Target, a HicB-like antitoxin domain protein from the Parcubacteria group: MHKNVNFSLPVMITKQNKRFVAYTPALDIATSGKTEKEVKKRFSEIVKLFLEEIIEAGTVSDVLTELGWKKEKESWTPPRVVSSLALSLQVRAFA

Starting binder, a nanobody (VHH) of 120 residues: QVQLQESGGGLVQAGGSLRLSCAASGSSISDLYVDWDRQAPGKQRELVATISRSGRIKYADSVKGRFTISRDNAKNTVYLQMNSLKPEDTAVYYCNAKSFRRGEIAEDYWGQGTQVTVSS

Predicted structure:
């Protein structure tokens, strides 16, 4: 008998050099894929492996606290994304 | 870049044994999450066994007690010892390795596969 824990993470998907890159700031994890569907699948796999590894190592509290998660009783809450914006900047260009 | 080379497949009678090897180059095998997968004709690829970077091992229910995954860091190789083989174990066996760390894009590497055929 085993339990599954369901949760959701904020994930950003960008297109880089003809590939899709998925990234979550909640865990500082990224992966890539040729399509949006592929990158979502690979991302889920990598997140599961990461979480399993820190559980097996007994480092969940240390790792998630460093990443800004909050522990409340017996559960963990990821950092909340409050806004997303495109910041306009001007910098000196070098040729 | 990580490269994986499987070996050790072949034809064996039911009840027999084979030992598969997955030799890695381009990275230490202890830094990789390593799976053995298999794909029989007309079927989807299925996970057979895993060994984590810390050495934690998992098996598919269909192979528990018959197959053993192990790692030899000095030889940079992961093994799959297959005992009590059944015709249902007939498949192409693939070694898969994943490297992932914070701040890097995770990568997924596959070997070419090695055929295992179990005759009755």
């Amino acid at each position: 008998m085993h339990k599954n824990v369901n949760f959701s993470l904020p994930v950003m998907i960008t297109k880089q050099n003809k590939r899709f890159v998925a990234y979550t700031p909640a865990l500082d994890i990224a992966t890539s894929g040729k399509t949006e569907k592929e990158v979502k699948k690979r991302f889920s796999e990598i997140v599961k492996l990461f979480l399993e590894e820190i559980i097996e190592a007994g480092t969940v509290s240390d790792v998630l606290t460093e990443l800004g998660w909050k522990k409340e009783k017996e559960s963990w809450t990821p950092p909340r994304v409050v806004s997303s914006l495109a910041l306009s900047l001007q910098v000196r260009a070098f040729a | 870049q990580v490269q994986l080379q499987e070996s050790g497949g072949g034809l064996v009678q039911a009840g027999g044994s084979l030992r598969l090897s997955c030799a890695a180059s381009g990275s230490s095998i202890s830094d990789l999450y390593v799976d053995w997968d298999r794909q029989a004709p007309g079927k989807q690829r299925e996970l057979v066994a895993t060994i984590s970077r810390s050495g934690r091992i998992k098996y598919a229910d269909s192979v528990k007690g018959r197959f053993t995954i192990s790692r030899d860091n000095a030889k940079n190789t992961v093994y799959l010892q297959m005992n009590s083989l059944k015709p249902e174990d007939t498949a192409v066996y693939y070694c898969n390795a994943k490297s992932f760390r914070r701040g890097e894009i995770a990568e997924d590497y596959w070997g070419q596969g090695t055929q295992v055929t179990v005759s009755s």

The site combined helical and strand surfaces of the target. The helical part offered hydrophobic residues (Ile46, Leu49, Phe50, Leu67) alongside acidic ones (Glu45, Glu52, Glu53, Glu56, Glu66), while the strands contributed Val21 and the stretch from Asp28 to Ser32. Numbering runs sequentially along each chain, without an antibody scheme. All structures and outcomes here were computed, and none was measured in an experiment.

The starting binder's CDR2 made salt bridges, pairing Arg53 with target Glu53, Arg56 with target Glu56 and Lys58 with target Glu52. Its CDR1 and CDR3 covered target Leu49 with Tyr33, Lys98 and Phe100, and CDR3 also reached the strands. Each candidate was compared with the parent, meaning the best design up to that point.

## Candidate 1: S52L

Binding was evaluated for S52L, which was predicted to hurt it. The binder's Ser52, in CDR2, had only grazed target Glu56, and with leucine the complex could not be placed reliably. A nonpolar side chain probably made a poor neighbor for that carboxylate. The mutation was dropped.

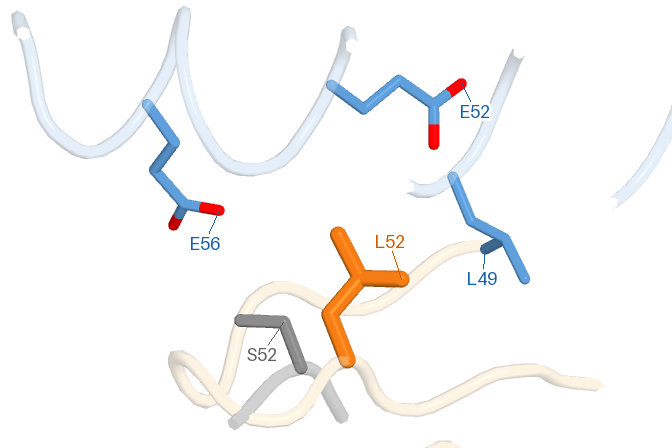
S52L near target Leu49, Glu52 and Glu56, with the old side chain in gray, the new one in orange and the target's residues in blue. Only one of the repeated predictions is pictured each time, with dashes for its possible hydrogen bonds; the text counts only contacts that most of the models share.

## Candidate 2: Y33I

In the Y33I variant, the modelled bond with the target was weaker than in the parent. The binder's Tyr33, in CDR1, had rested against target Leu49. Isoleucine was also hydrophobic, yet gave no dependable binding geometry, and the contacts did not reveal why. Tyrosine stayed.

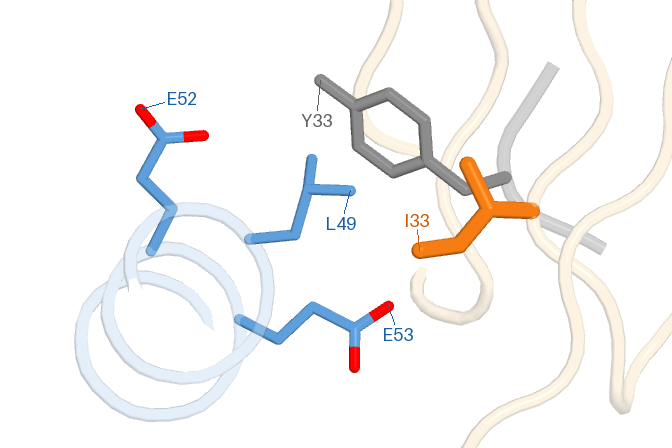
Y33I with target Leu49, Glu52 and Glu53.

## Candidate 3: A106Y

After A106Y, the predicted interface was plausibly less stable. The binder's Ala106, in CDR3, had made a backbone-to-backbone hydrogen bond with target Ala30 while touching target Ile46. Such pairing holds chains close together, so a tyrosine ring may not have fitted. Its placement was uncertain, and alanine was retained.

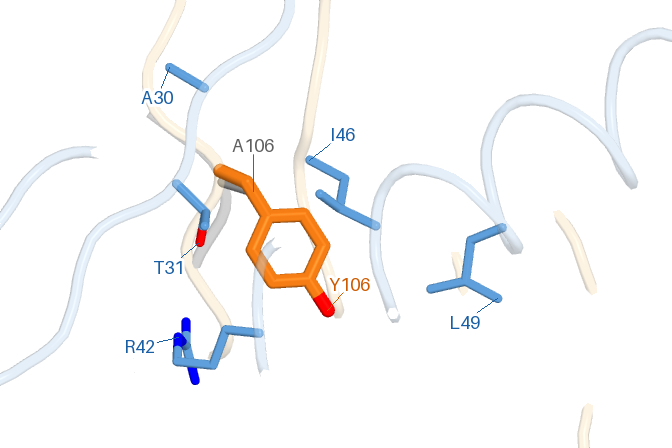
A106Y among target Ala30, Thr31, Arg42, Ile46 and Leu49.

## Candidate 4: R102N, E104L, I105F

Introducing R102N, E104L and I105F brought a decline in predicted binding. In the parent's CDR3, Arg102 had formed a salt bridge with target Glu66 and leaned on target Asp28 and Leu67. Binder Glu104 had brushed target Ala30, and binder Ile105 had covered target Val21 and Thr31. The discarded variant had no trustworthy pose, and no single mutation could be blamed.

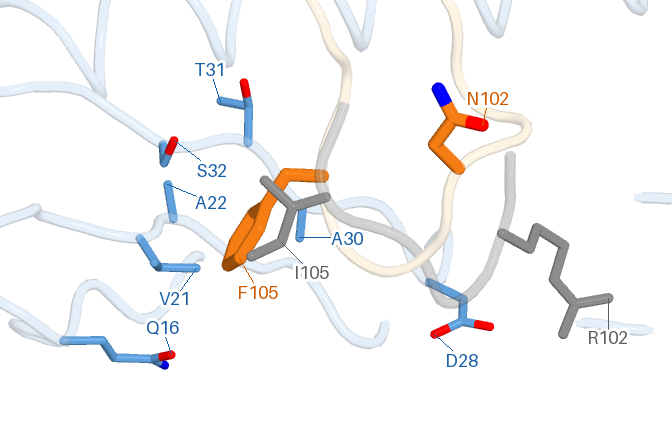
R102N and I105F laid onto the parent's pose, near target Val21, Asp28, Ala30 and Thr31.

## Candidate 5: R102F, I105V, A106L

Predicted affinity went down for the variant with R102F, I105V and A106L. These mutations removed the binder charge facing target Glu66, shortened the side chain on target Val21 and added bulk at the backbone pairing with target Ala30. No clear arrangement of the complex emerged. The set was dropped with its individual effects unresolved.

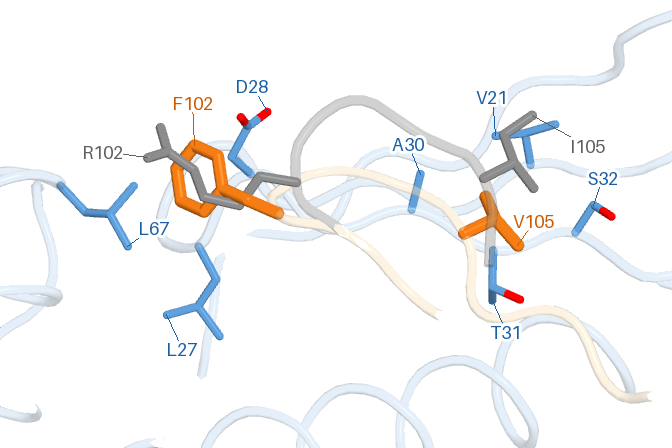
R102F and I105V superimposed on the parent's pose, near target Val21, Asp28, Thr31 and Leu67.

## Candidate 6: F100S

With F100S in place, the binder was predicted to underperform the parent. Its Phe100, in CDR3, had lain across target Ile46 and Leu49. Small, polar serine presumably could not cover that hydrophobic patch, and the docking became uncertain. Phenylalanine was kept.

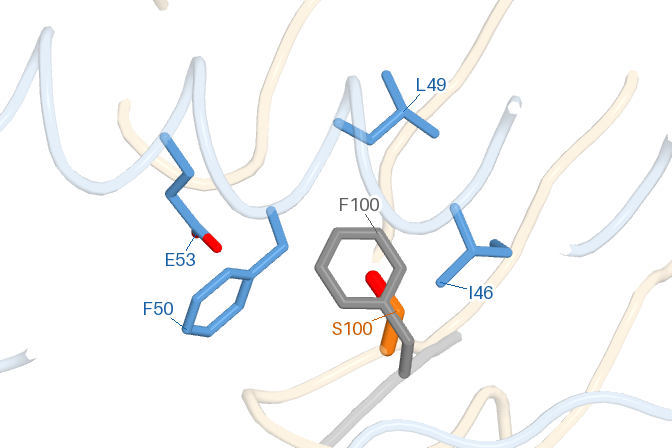
F100S overlaid on the parent's pose, with target Ile46, Leu49, Phe50 and Glu53.

## Candidate 7: R102P, E104D, I105E

R102P, E104D and I105E were evaluated together and hurt computed binding. Proline removed the binder's charged partner for target Glu66 and restricted the loop, aspartate shortened a marginal contact residue, and glutamate put a charge where isoleucine had met target Val21. Any of these could have contributed to the poorly defined complex, and none was kept.

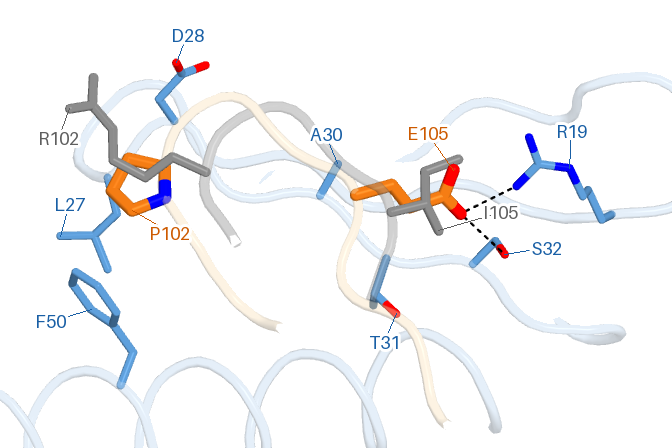
R102P and I105E near target Asp28, Ala30, Thr31 and Phe50.

## Candidate 8: R53V, R102H, E104F

In the variant with R53V, R102H and E104F, the bond with the target was predicted to be weaker than the parent's. The binder's arginines had paired with target Glu53 and Glu66, and neither valine nor the mostly neutral histidine could be expected to replace them. Lost charge pairing was a plausible cause, though the new phenylalanine could also have mattered. With no reliable pose, the candidate was set aside.

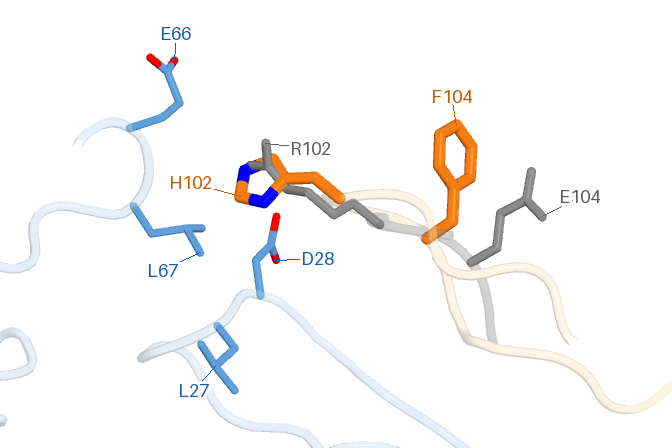
R102H and E104F near target Leu27, Asp28, Glu66 and Leu67.

## Candidate 9: S54L

The modelled interface after S54L was plausibly more stable. The binder's Ser54, in CDR2, had made only glancing contact with target Glu56, whereas leucine settled against both Glu56 and Ala57 of the target helix. It probably buried the alanine's methyl group and the nonpolar stem of the glutamate. This candidate became the parent.

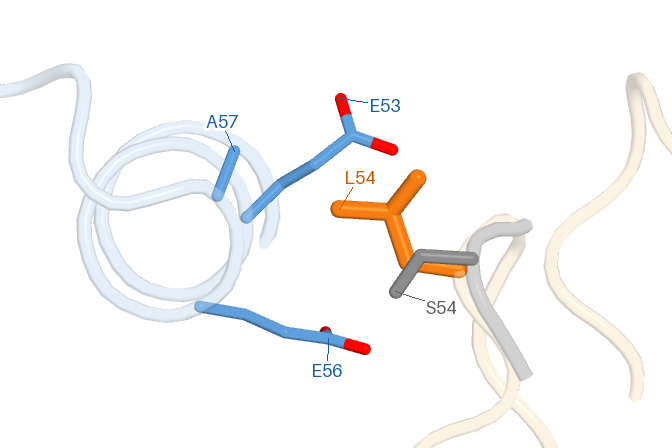
S54L beside target Glu53, Glu56 and Ala57.

## Candidate 10: R101G

Introducing R101G gave an improvement in predicted binding. The binder's Arg101, in CDR3, had no persistent contact with the target, and glycine only skimmed target Asp28 and Ile29. Such light contact hardly explained the gain, although glycine may have let the loop settle more comfortably. The mutation was carried forward.

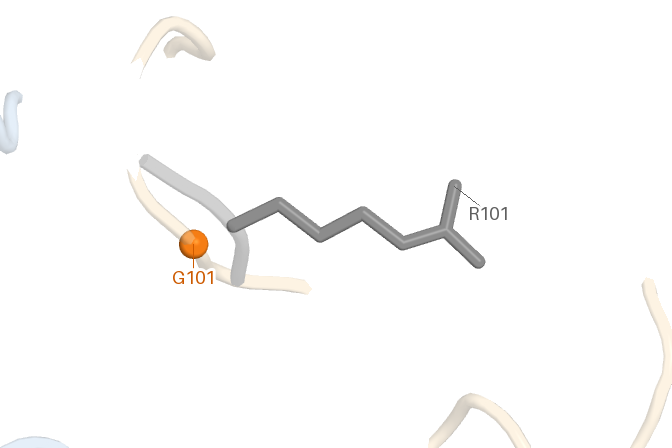
R101G, with no target residue close enough to be drawn.

## Candidate 11: I105V

Predicted affinity for the I105V variant stayed about the same. The binder's Ile105 had touched target Val21 and Thr31, while the shorter valine met target Ala30 and Thr31. Binder Gly103 also gained a backbone hydrogen bond to target Asp28. The gains and the loss of Val21 may have cancelled, and the parent was unchanged.

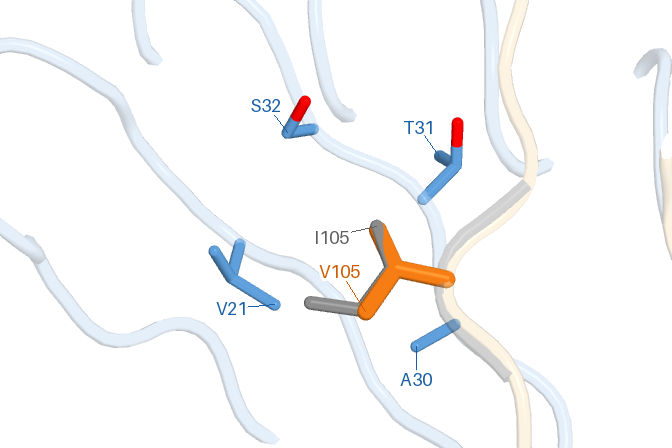
I105V against target Val21, Ala30, Thr31 and Ser32.

## Candidate 12: R53N, G55P, F100L

With R53N, G55P and F100L in place, the binder fell far below the parent in predicted binding. In the parent, Arg53 had paired with target Glu53, Gly55 had grazed target Glu56, and Phe100 had spanned target Ile46, Leu49, Phe50 and Glu53. The variant removed a charge, stiffened CDR2 and lost an aromatic ring all at once. It found no convincing pose and was discarded.

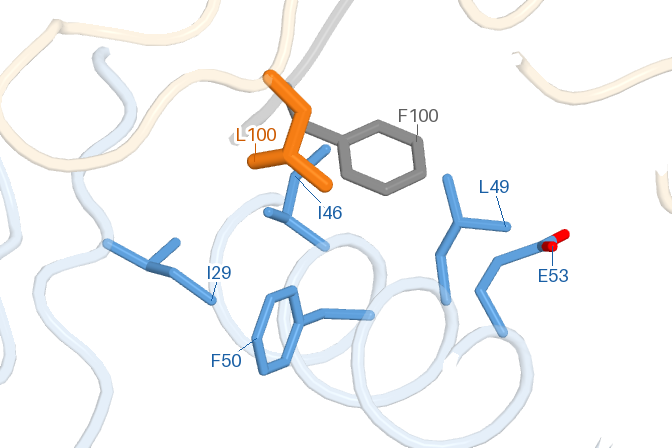
F100L with target Ile29, Ile46, Leu49, Phe50 and Glu53.

## Candidate 13: R102L

Binding was evaluated for R102L, which hurt it in the prediction. Leucine preserved the contacts that the binder's Arg102 now made with target Phe50 and Leu67, but lost the salt bridge to target Glu66. Binder Arg56 also lost a backbone hydrogen bond to target Glu56. Hydrophobic contact alone seemed insufficient, consistent with the earlier candidates that had replaced this arginine. It was retained.

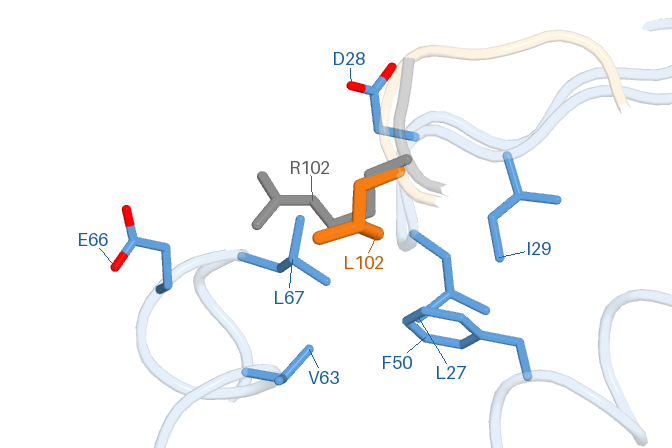
R102L near target Phe50, Val63, Glu66 and Leu67.

## Candidate 14: L54F

In the L54F variant, the computed bond with the target was weaker than in the parent. Phenylalanine touched target Glu53, Glu56 and Ala57, just as leucine did. However, backbone hydrogen bonds disappeared between binder Arg56 and target Glu56, and between binder Ala106 and target Thr31. The larger ring may have nudged the binder out of position, and leucine stayed.

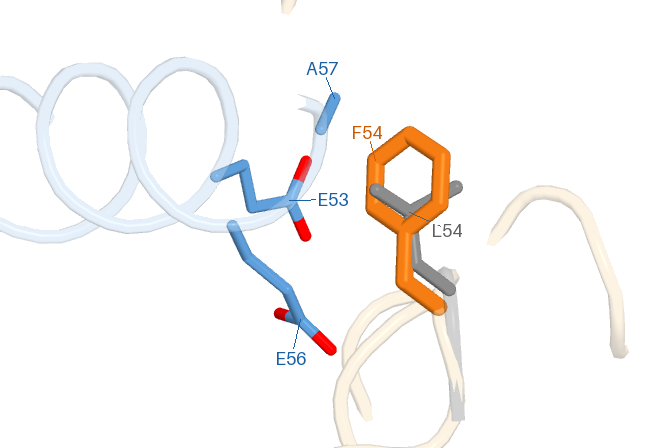
L54F beside target Glu53, Glu56 and Ala57.

## Candidate 15: I105M

After I105M, the predicted interface was plausibly more stable. Methionine kept the binder's contacts with target Val21 and Thr31 and added target Ala30, while binder Gly103 gained a backbone hydrogen bond to target Asp28. Valine had made the same gains but given up Val21, so methionine's flexible reach probably made the difference. This candidate became the parent.

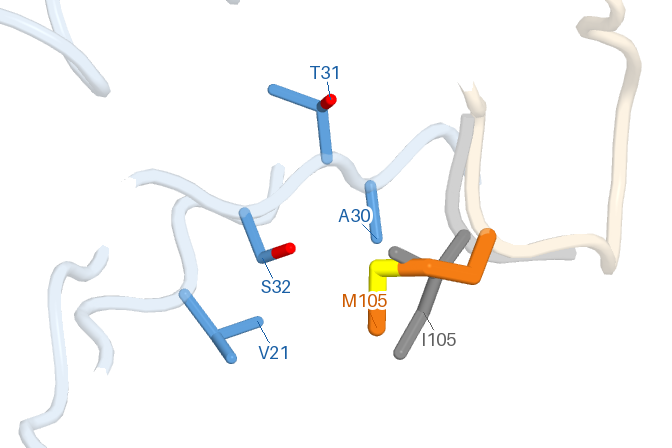
I105M against target Val21, Ala30, Thr31 and Ser32.

## Candidate 16: S52K, I57T, D108Y

Introducing S52K, I57T and D108Y improved predicted binding. The binder's Ser52 had by now formed a hydrogen bond with target Glu56, and lysine turned this into a salt bridge. Binder position 57 had no lasting target contact before or after.

In CDR3, binder Asp108 had only brushed target Arg42. Tyrosine lay against target Arg42, Glu45 and Ile46, and hydrogen-bonded to Glu45 and the Arg42 backbone. Both the lysine and the tyrosine looked chemically well matched, but their shares of the gain could not be separated. All three mutations were carried forward.

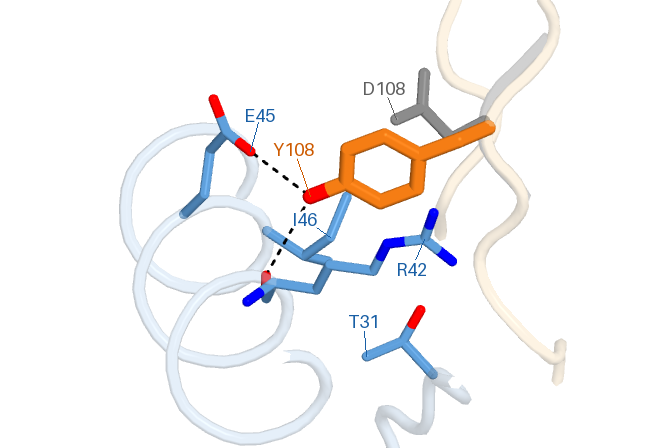
D108Y with target Thr31, Arg42, Glu45 and Ile46.

## Candidate 17: F100L, G101L, Y108T

Predicted affinity went down sharply for the variant with F100L, G101L and Y108T. The binder gave up the ring over target Ile46, Leu49 and Phe50, the glycine near target Asp28 and Ile29, and the tyrosine along target Arg42 and Glu45. Together these changes may have undermined CDR3, since no credible pose remained. None was kept.

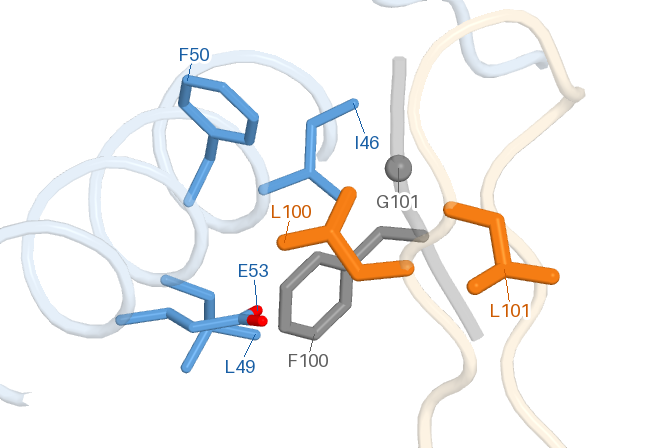
F100L and G101L near target Ile46, Leu49, Phe50 and Glu53.

## Candidate 18: Y33V

With Y33V in place, the binder appeared to roughly match the parent in predicted binding. Valine maintained the contact with target Leu49, and binder Lys52 gained a salt bridge to target Glu52. The ring therefore seemed dispensable here. The contacts did not explain why isoleucine had fared worse, though it had been tried on a different parent. Tyrosine stayed.

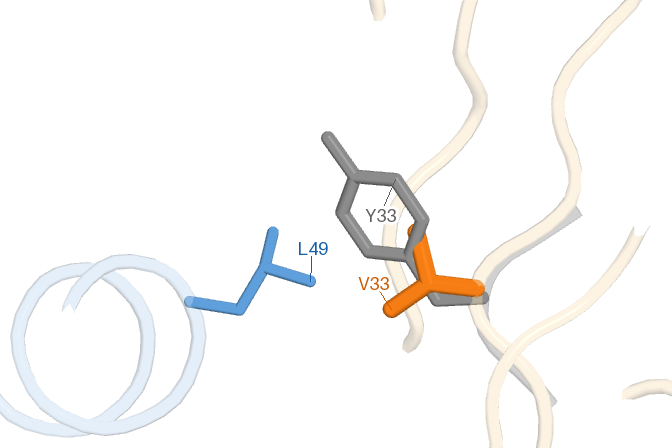
Y33V beside target Leu49.

## Candidate 19: F100L

Binding was evaluated for F100L alone, which was predicted to hurt it. Leucine still touched target Ile46, Leu49 and Phe50, and added target Ile29. Binder Tyr33 gained a hydrogen bond to target Glu53 and binder Lys52 a salt bridge to target Glu52, but binder Ala106 lost its packing against target Thr31. Despite the new contacts, the flat phenylalanine ring probably fitted this patch better, and it was retained.

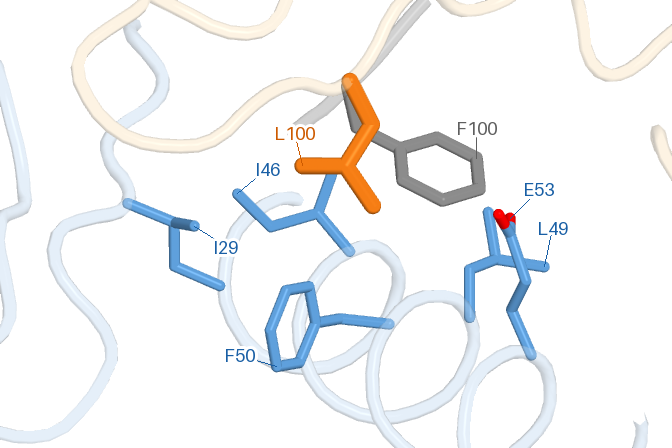
F100L among target Ile29, Ile46, Leu49, Phe50 and Glu53.

## The resulting design

The best design was candidate 16, which carried S52K, S54L, I57T, R101G, I105M and D108Y. Its predicted binding was far better than that of the starting nanobody, and its interface was modelled with confidence.

Final sequence: QVQLQESGGGLVQAGGSLRLSCAASGSSISDLYVDWDRQAPGKQRELVATIKRLGRTKYADSVKGRFTISRDNAKNTVYLQMNSLKPEDTAVYYCNAKSFGRGEMAEYYWGQGTQVTVSS

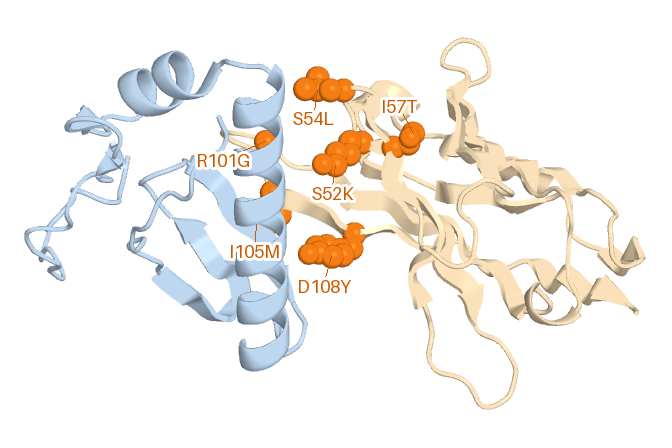
The whole final complex, with the target in pale blue, the binder in pale orange and the side chains that differ from the start as orange spheres.

The predictions favored a hydrophobic center on the binder, with phenylalanine at 100 over target Ile46, Leu49 and Phe50, supported by Lys98 and by tyrosine or valine at 33. Around it, they favored positive charges facing the target's glutamates: binder Arg102 at Glu66 and, on evidence from combined mutations, binder Lys52 at Glu56 and Arg53 at Glu53.

Along the target's strands, the preferred CDR3 had glycine at 101, a flexible methionine at 105, and backbone hydrogen bonds from Gly103 and Ala106. On the helix, leucine was the best size tried at binder position 54, and tyrosine at 108 supplied both packing and hydrogen bonds, though it was never tested alone.

The changes to avoid, according to the predictions, were replacing the ring at binder position 100, removing the charge at 102, placing aromatic bulk at 54 or 106, and putting leucine at 52 or isoleucine at 33.